# Minibinder edits against a Phycicoccus Fur family ferric uptake transcriptional regulator

Target sequence: MNPAVGYLTHLADQEGVTPIHNHEPSFWLRARLVDLHSRWNTGRMLTCRHVLTQPGGVFITALWLPEVMVCTSCAVDALRLPAAADLTCDRCSAPDPKTRAVAVDEQGVIVTFGLCPDCYRREMPA

Starting minibinder: MSLTEEEELYEIAGKAIRVLPELHFKGEITEEEHDRKMEGLESEDPDAIIKLAKEIIKRVESQ

In silico complex, binder last:
């Protein structure tokens, strides 16, 4: 089992973050993930110390804070999970009190983001 | 479209999508302009997406 998938299950059970599994990403999500990869490869990341000392660990970032990457132990506080509490959709940028937190496994890095109900329906598998 | 061109499309579109809200937050564009530009970045015309994304990125980086 991929350790990142195990952490997605933990996020669903304990933090109310809905995982997206076996998803063919929309254009929007694919574009955001490709941009994220480009930044990881060429940009500076702010990390907790555990990222530097645990090269095989599960790491997490958020689309609302894409310059930050942390380990699972630091994630709740550093990323202020669940992001839905901030109530701004990461897809359309509109404030929406029903914004929900979701996450994907992007090559072993968990990427979390918030979606309003309309954007949630667009991004989740039927 | 070639694989390299497709990768460049997603990369530039993704960057533009990430930085576009900053123009609205700073008061450089209205909410209507933000929404129209976001819709344009999700259109079905790759050349239009690239052109729009470059304009957005250039504007943000010129600040």
């Amino acid at each position: 089992m991929n350790p990142a998938v195990g952490y997605l299950t933990h996020l669903a059970d304990q933090e109310g973050v809905t995982p997206i599994h076996n998803h063919e990403p929309s254009f929007w999500l694919r574009a955001r993930l490709v941009d994220l990869h480009s930044r990881w490869n060429t940009g500076r990341m702010l990390t907790c110390r555990h990222v530097l000392t645990q090269p095989g660990g599960v790491f997490i970032t958020a689309l609302w804070l894409p310059e930050v990457m942390v380990c699972t132990s630091c994630a709740v506080d550093a990323l202020r999970l669940p992001a839905a509490a901030d109530l701004t959709c990461d897809r359309c940028s509109a404030p929406d009190p029903k914004t929900r937190a979701v996450a994907v496994d992007e090559q072993g890095v968990i990427v979390t983001f918030g979606l309003c109900p309309d954007c949630y329906r667009r991004e989740m598998p039927a | 479209m070639s694989l390299t061109e497709e990768e460049e499309l997603y990369e530039i579109a993704g960057k533009a999508i990430r930085v576009l809200p900053e123009l609205h937050f700073k008061g450089e564009i209205t909410e209507e302009e933000h929404d129209r530009k976001m819709e344009g970045l999700e259109s079905e015309d790759p050349d239009a997406i690239i052109k729009l994304a470059k304009e957005i990125i250039k504007r943000v980086e010129s600040q």

All structures and binding changes described here were predicted by computation, and none was checked by experiment.

## Thr4→Lys + His34→Tyr + Asp35→Asn

The variant Thr4→Lys + His34→Tyr + Asp35→Asn was predicted to bind far worse than the starting sequence, which remained the working design. Binder Thr4 in helix 1 and Asp35 in helix 2 had made no lasting contact, while His34 in helix 2 grazed target Cys92 and Ser93. The variant could not be placed reliably on the target, and the effects of its edits could not be separated.

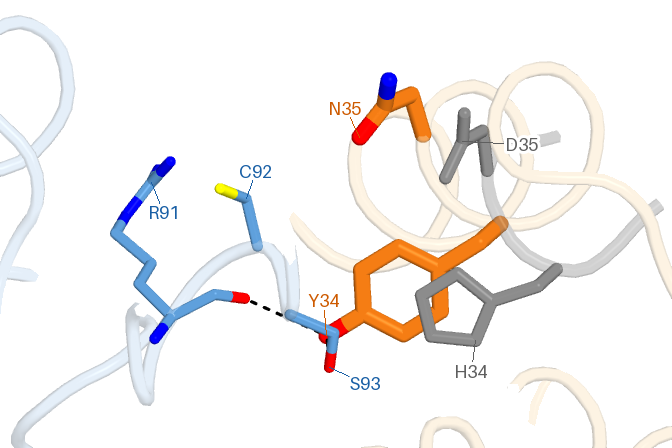
His34→Tyr and Asp35→Asn near target Arg91, Cys92 and Ser93, with old side chains gray, new ones orange and target residues blue. Here and below, any dashes link polar atoms that lie close in one sampled model; the text counts only contacts that most of the models share.

## Leu9→Trp + Tyr10→Val + His34→Trp

Leu9→Trp + Tyr10→Val + His34→Trp was predicted to be very harmful and was dropped. In binder helix 1, Leu9 had rested on target Phe27, and Tyr10 had covered target Phe27, Arg30, Ala31 and Val34. No dependable complex emerged. Valine may have been too short to cover that patch, though either bulky tryptophan could also have contributed.

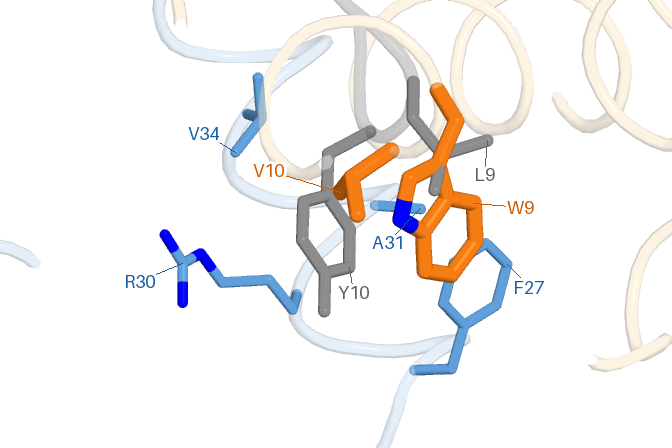
Tyr10→Val and Leu9→Trp, overlaid on the earlier design's pose, beside target Phe27, Arg30, Ala31 and Val34.

## His34→Tyr

With His34→Tyr alone, the binder was predicted to bind far worse, so histidine stayed. Its light contact with target Cys92 and Ser93 gave way to an uncertain placement of the whole binder. This edit was therefore enough to damage the starting design, although the contacts did not show why.

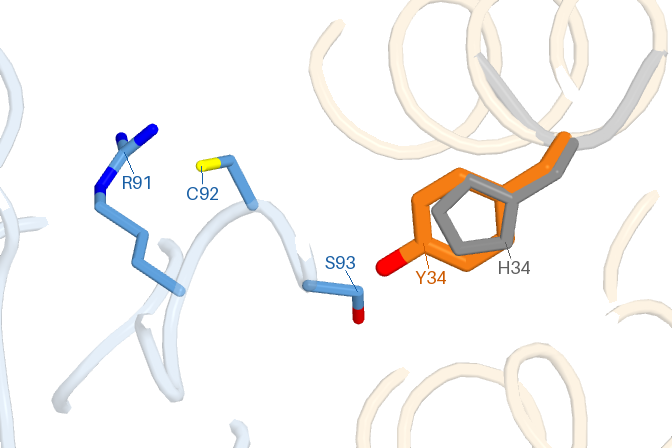
His34→Tyr, overlaid on the earlier design's pose, beside target Arg91, Cys92 and Ser93.

## Tyr10→Leu + Lys15→Asn + Arg18→Thr

Predicted binding was much worse after Tyr10→Leu + Lys15→Asn + Arg18→Thr, and these helix 1 edits were discarded. Binder Lys15 had only brushed target Asp35, but Arg18 had formed a salt bridge with it, despite lying against the positive target Arg39. The variant had no trustworthy bound arrangement. Losing that bridge or the broad Tyr10 ring was a plausible cause.

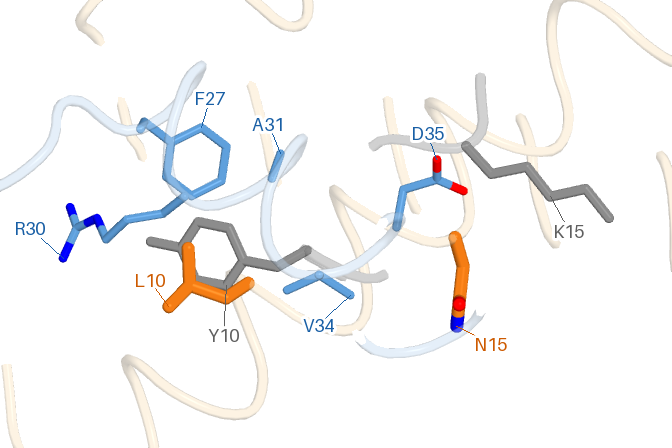
Tyr10→Leu and Lys15→Asn with target Phe27, Arg30, Ala31, Val34 and Asp35.

## Met38→Ile

Met38→Ile, in binder helix 2, was predicted to be strongly harmful and was not kept. Both side chains made only marginal contact with target Arg91, leaving the loss unexplained by contacts. Isoleucine branches near the backbone and may have fitted this helix less well than flexible methionine.

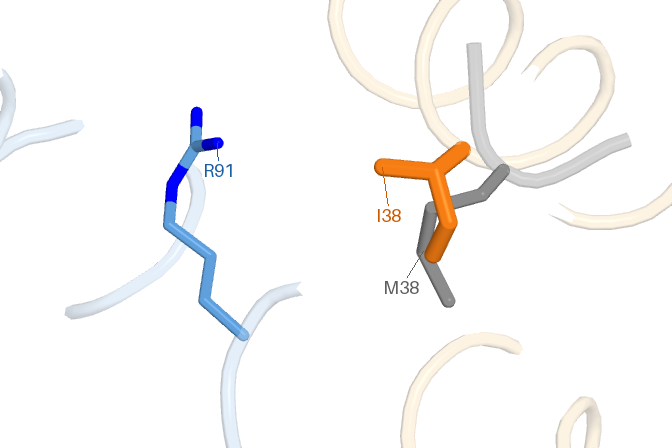
Met38→Ile beside target Arg91.

## Gly14→Tyr

The Gly14→Tyr variant was predicted to bind far worse, and glycine was retained. This binder helix 1 position had skimmed target Ala31, Arg32 and Asp35. With tyrosine, no convincing complex formed. Glycine lets helices approach closely, so there was probably no room for a large ring.

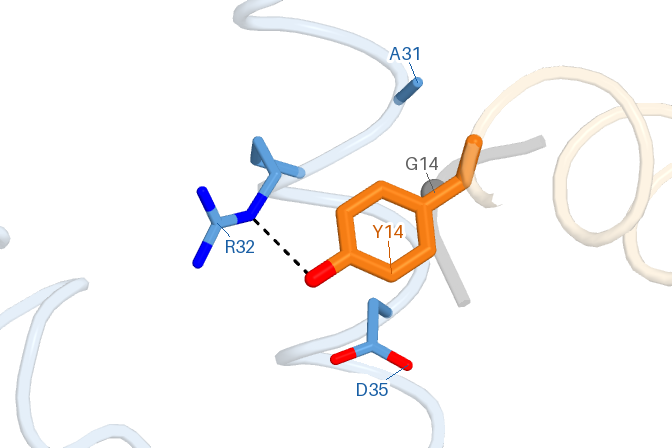
Gly14→Tyr opposite target Ala31, Arg32 and Asp35.

## Pro21→Arg

The Pro21→Arg variant was predicted to bind better and became the working design. Proline, in binder helix 1, had scarcely reached target Ser93. Arginine lay against target Asp90, formed a salt bridge with it, and hydrogen-bonded to Ser93 and the Cys89 backbone. Binder His34 also gained a hydrogen bond to target Ser93. A long, positive side chain apparently suited this polar loop, and removing proline may have steadied the helix.

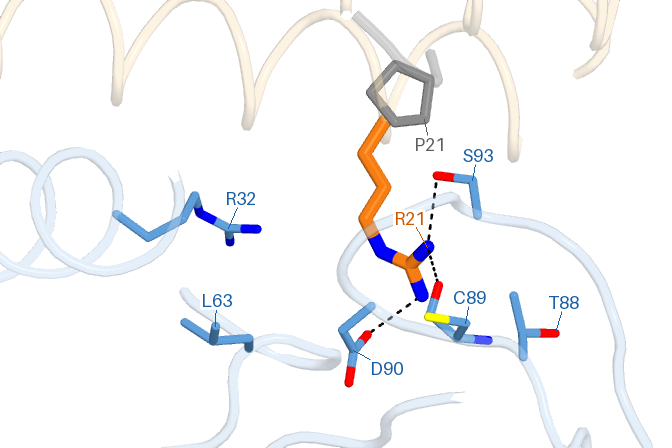
Pro21→Arg among target residues including Cys89, Asp90 and Ser93.

## Asp35→Glu

Asp35→Glu, in binder helix 2, was predicted to be harmless but brought no gain and was not adopted. Aspartate had grazed target Cys92, whereas glutamate kept the charge without any persistent contact. Binder His34 picked up a hydrogen bond to the target Cys92 backbone, with no evident benefit.

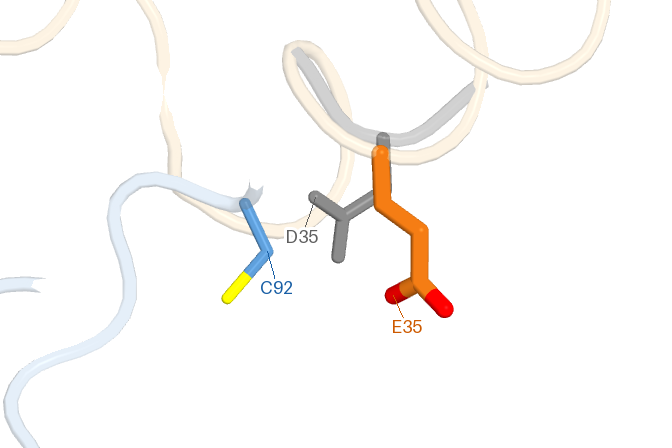
Binder Asp35→Glu near target Cys92.

## Arg21→Glu

Reversing the charge with Arg21→Glu was predicted to be very harmful, so arginine remained. Glutamate made a salt bridge with target Arg32, a hydrogen bond to Trp28 and a backbone hydrogen bond to Ser93, and it leaned on Arg91. However, the links to target Asp90 and Cys89 vanished, and binder Arg18 lost its contact with target Pro66. The new partners seemingly could not make up for the old ones.

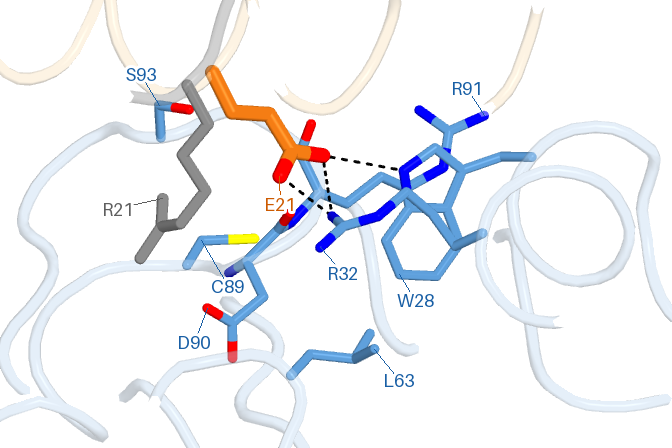
Arg21→Glu among target residues including Trp28, Arg32, Asp90, Arg91 and Ser93.

## Tyr10→Trp + Arg18→Gln + Ile49→Phe

Tyr10→Trp + Arg18→Gln + Ile49→Phe gave a variant predicted to bind much worse, which was set aside. Binder Tyr10 and Ile49, the latter in helix 3, had both pressed against target Phe27. Larger rings may have crowded that site, and neutral glutamine could not preserve the salt bridge to target Asp35. With combined edits and no reliable placement, the cause stayed open.

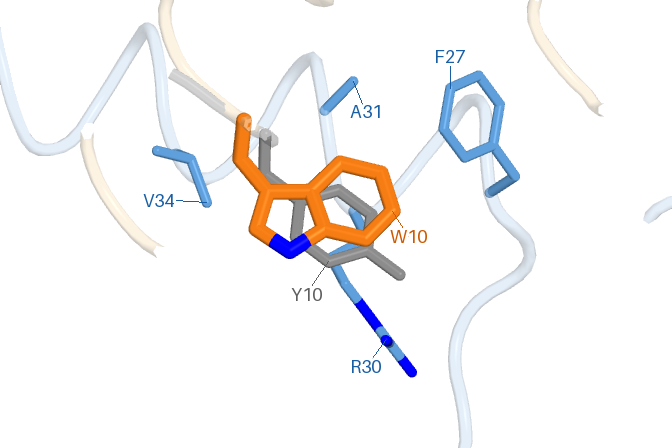
Tyr10→Trp with target Phe27, Arg30, Ala31 and Val34.

## Glu11→Tyr

Glu11→Tyr, in binder helix 1, was predicted to be highly harmful and was left out. Like glutamate, tyrosine sat against target Val34 and Ser38, but it lacked the hydrogen bond to Ser38. Binder Arg18 also traded packing against target Pro66 for packing against Asp35. The result suggested that bulk could not substitute for the carboxylate's hydrogen bond.

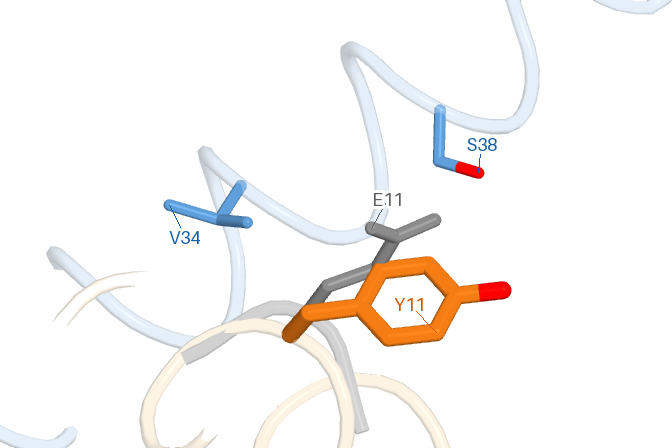
Glu11→Tyr beside target Val34 and Ser38.

## Phe25→Lys

Phe25→Lys, in binder helix 1, was predicted to be helpful and joined Arg21 in the working design. Phenylalanine had found no stable partner, whereas lysine donated a hydrogen bond to the target Trp64 backbone. Binder Glu31 gained contact with target Ala94, and binder His34 bonded to the target Cys92 backbone. Binder Arg21 settled against target Ser93, giving up its Cys89 bond and Asp90 packing but keeping the salt bridge. The gain may have reflected both the lysine's bond and these adjustments.

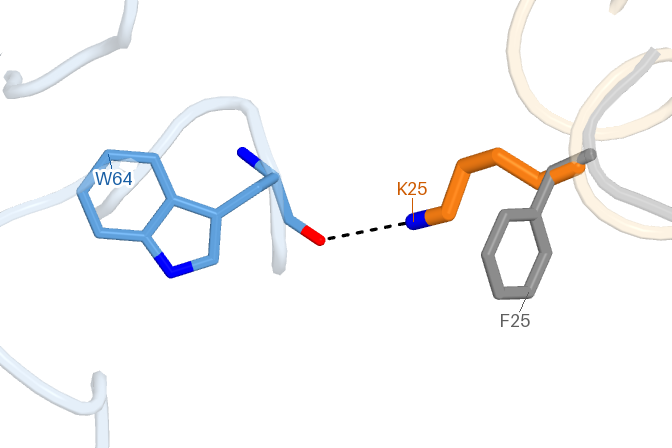
Phe25→Lys beside target Trp64.

## Glu11→Ser

With Glu11→Ser, the binder was predicted to bind worse, and glutamate stayed. Serine only just reached target Val34 and lost both the packing and the hydrogen bond at Ser38. Although polar, it was probably too short. As with tyrosine, the setback coincided with losing that bond.

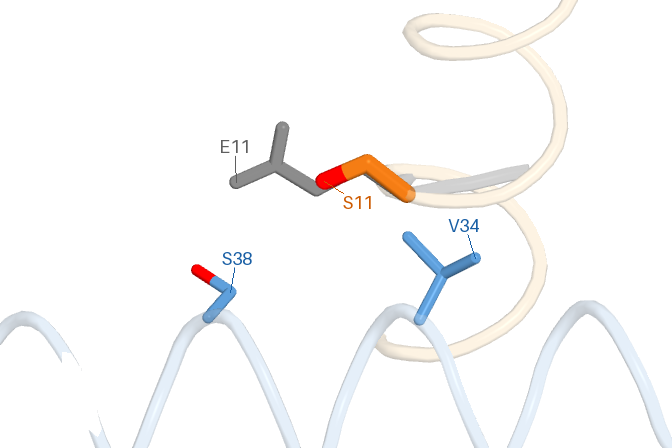
Glu11→Ser beside target Val34 and Ser38.

## Glu11→Ala + Ala13→Phe + Arg21→Ser

Together, Glu11→Ala + Ala13→Phe + Arg21→Ser were predicted to be severely harmful and were not carried forward. Binder Ala11 lost the bond to target Ser38, and binder Ser21 lost the bridge to target Asp90, merely grazing Ser93. Binder Phe13 contacted target Phe27, as alanine had. Binder Glu22 also came near the similarly negative target Glu67. The missing polar contacts were likely contributors, though no edit was isolated.

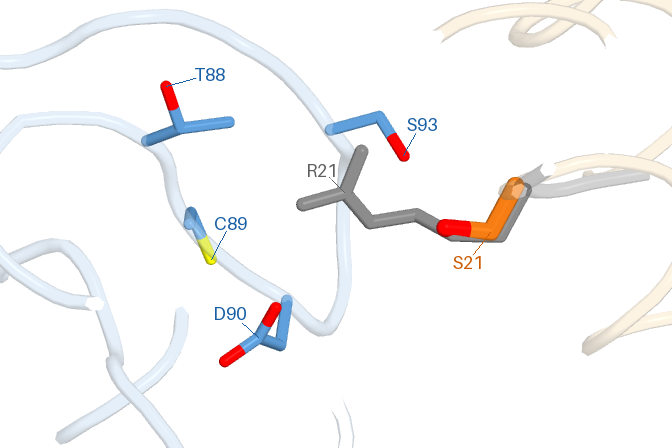
Arg21→Ser with target Thr88, Cys89, Asp90 and Ser93.

## Lys58→Ala

Lys58→Ala left predicted binding about the same, and the working design kept lysine. Neither residue at this binder helix 3 position engaged the target consistently, which probably explained the tolerance.

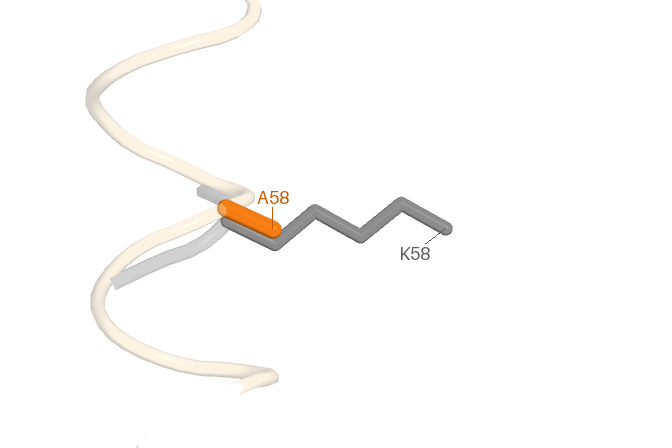
Lys58→Ala, with no target residue close enough to draw.

## Ile17→Met + His34→Tyr + Gly40→Ile

The variant Ile17→Met + His34→Tyr + Gly40→Ile was predicted to bind better and became the working design. In binder helix 1, Ile17 had touched target Trp28 and Arg32, whereas methionine lay across the more hydrophobic set of Phe27, Trp28 and Ala31. Binder Tyr34 kept histidine's packing against target Cys92 and Ser93, extended it to Arg91, and hydrogen-bonded to the backbone of Arg91 instead of Cys92. Binder position 40 had no steady partner before or after, though replacing glycine may have stiffened helix 2.

No single edit could be credited. His34→Tyr had been predicted to be very harmful in the starting design, so its effect apparently depended on the surrounding sequence.

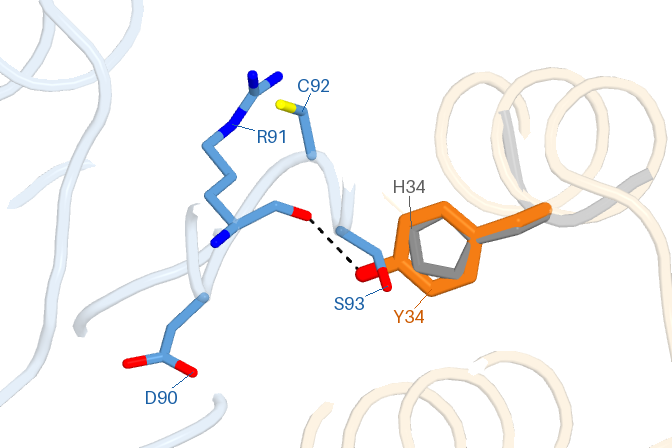
His34→Tyr with target Asp90, Arg91, Cys92 and Ser93.

## Final design

The best design overall carried Ile17→Met + Pro21→Arg + Phe25→Lys + His34→Tyr + Gly40→Ile. It was predicted to bind far better than the start, with a confidently modelled interface.

Final sequence: MSLTEEEELYEIAGKAMRVLRELHKKGEITEEEYDRKMEILESEDPDAIIKLAKEIIKRVESQ

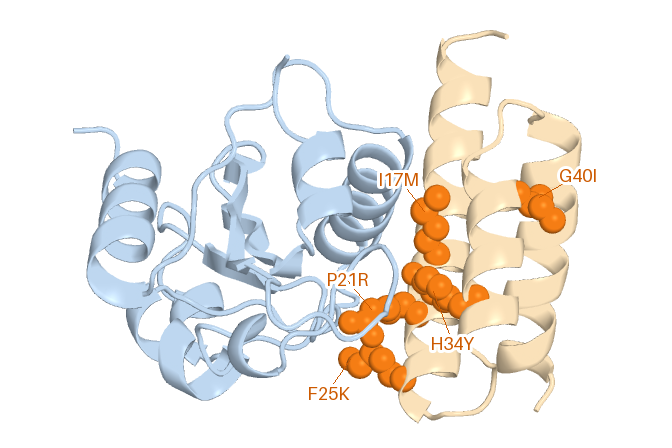
The whole final complex, with the target pale blue, the binder pale orange and side chains that differ from the start as orange spheres.

## What the predictions favored

On the target helix, the predictions favored hydrophobic cover around Phe27, supplied by binder Leu9, Tyr10, Ala13, Met17 and Ile49, with glycine left at position 14. Beside this patch, binder Glu11 hydrogen-bonded to target Ser38, and binder Arg18 paired with target Asp35.

At the target loops, they favored long, positive hydrogen-bond donors: binder Arg21 for target Asp90 and Ser93, and binder Lys25 for the target Trp64 backbone. Binder His24, Glu31 and Tyr34 added contacts along target Arg91 to Ala94, and binder Glu42 formed a salt bridge with Arg91.

The predictions argued against a large ring at binder position 14, a negative charge at 21, isoleucine at 38 and losing the hydrogen bond at 11. Replacements of Tyr10 or Arg18 fared poorly, though they were tried only in combinations. Tyrosine at 34 was favored only alongside the other retained edits.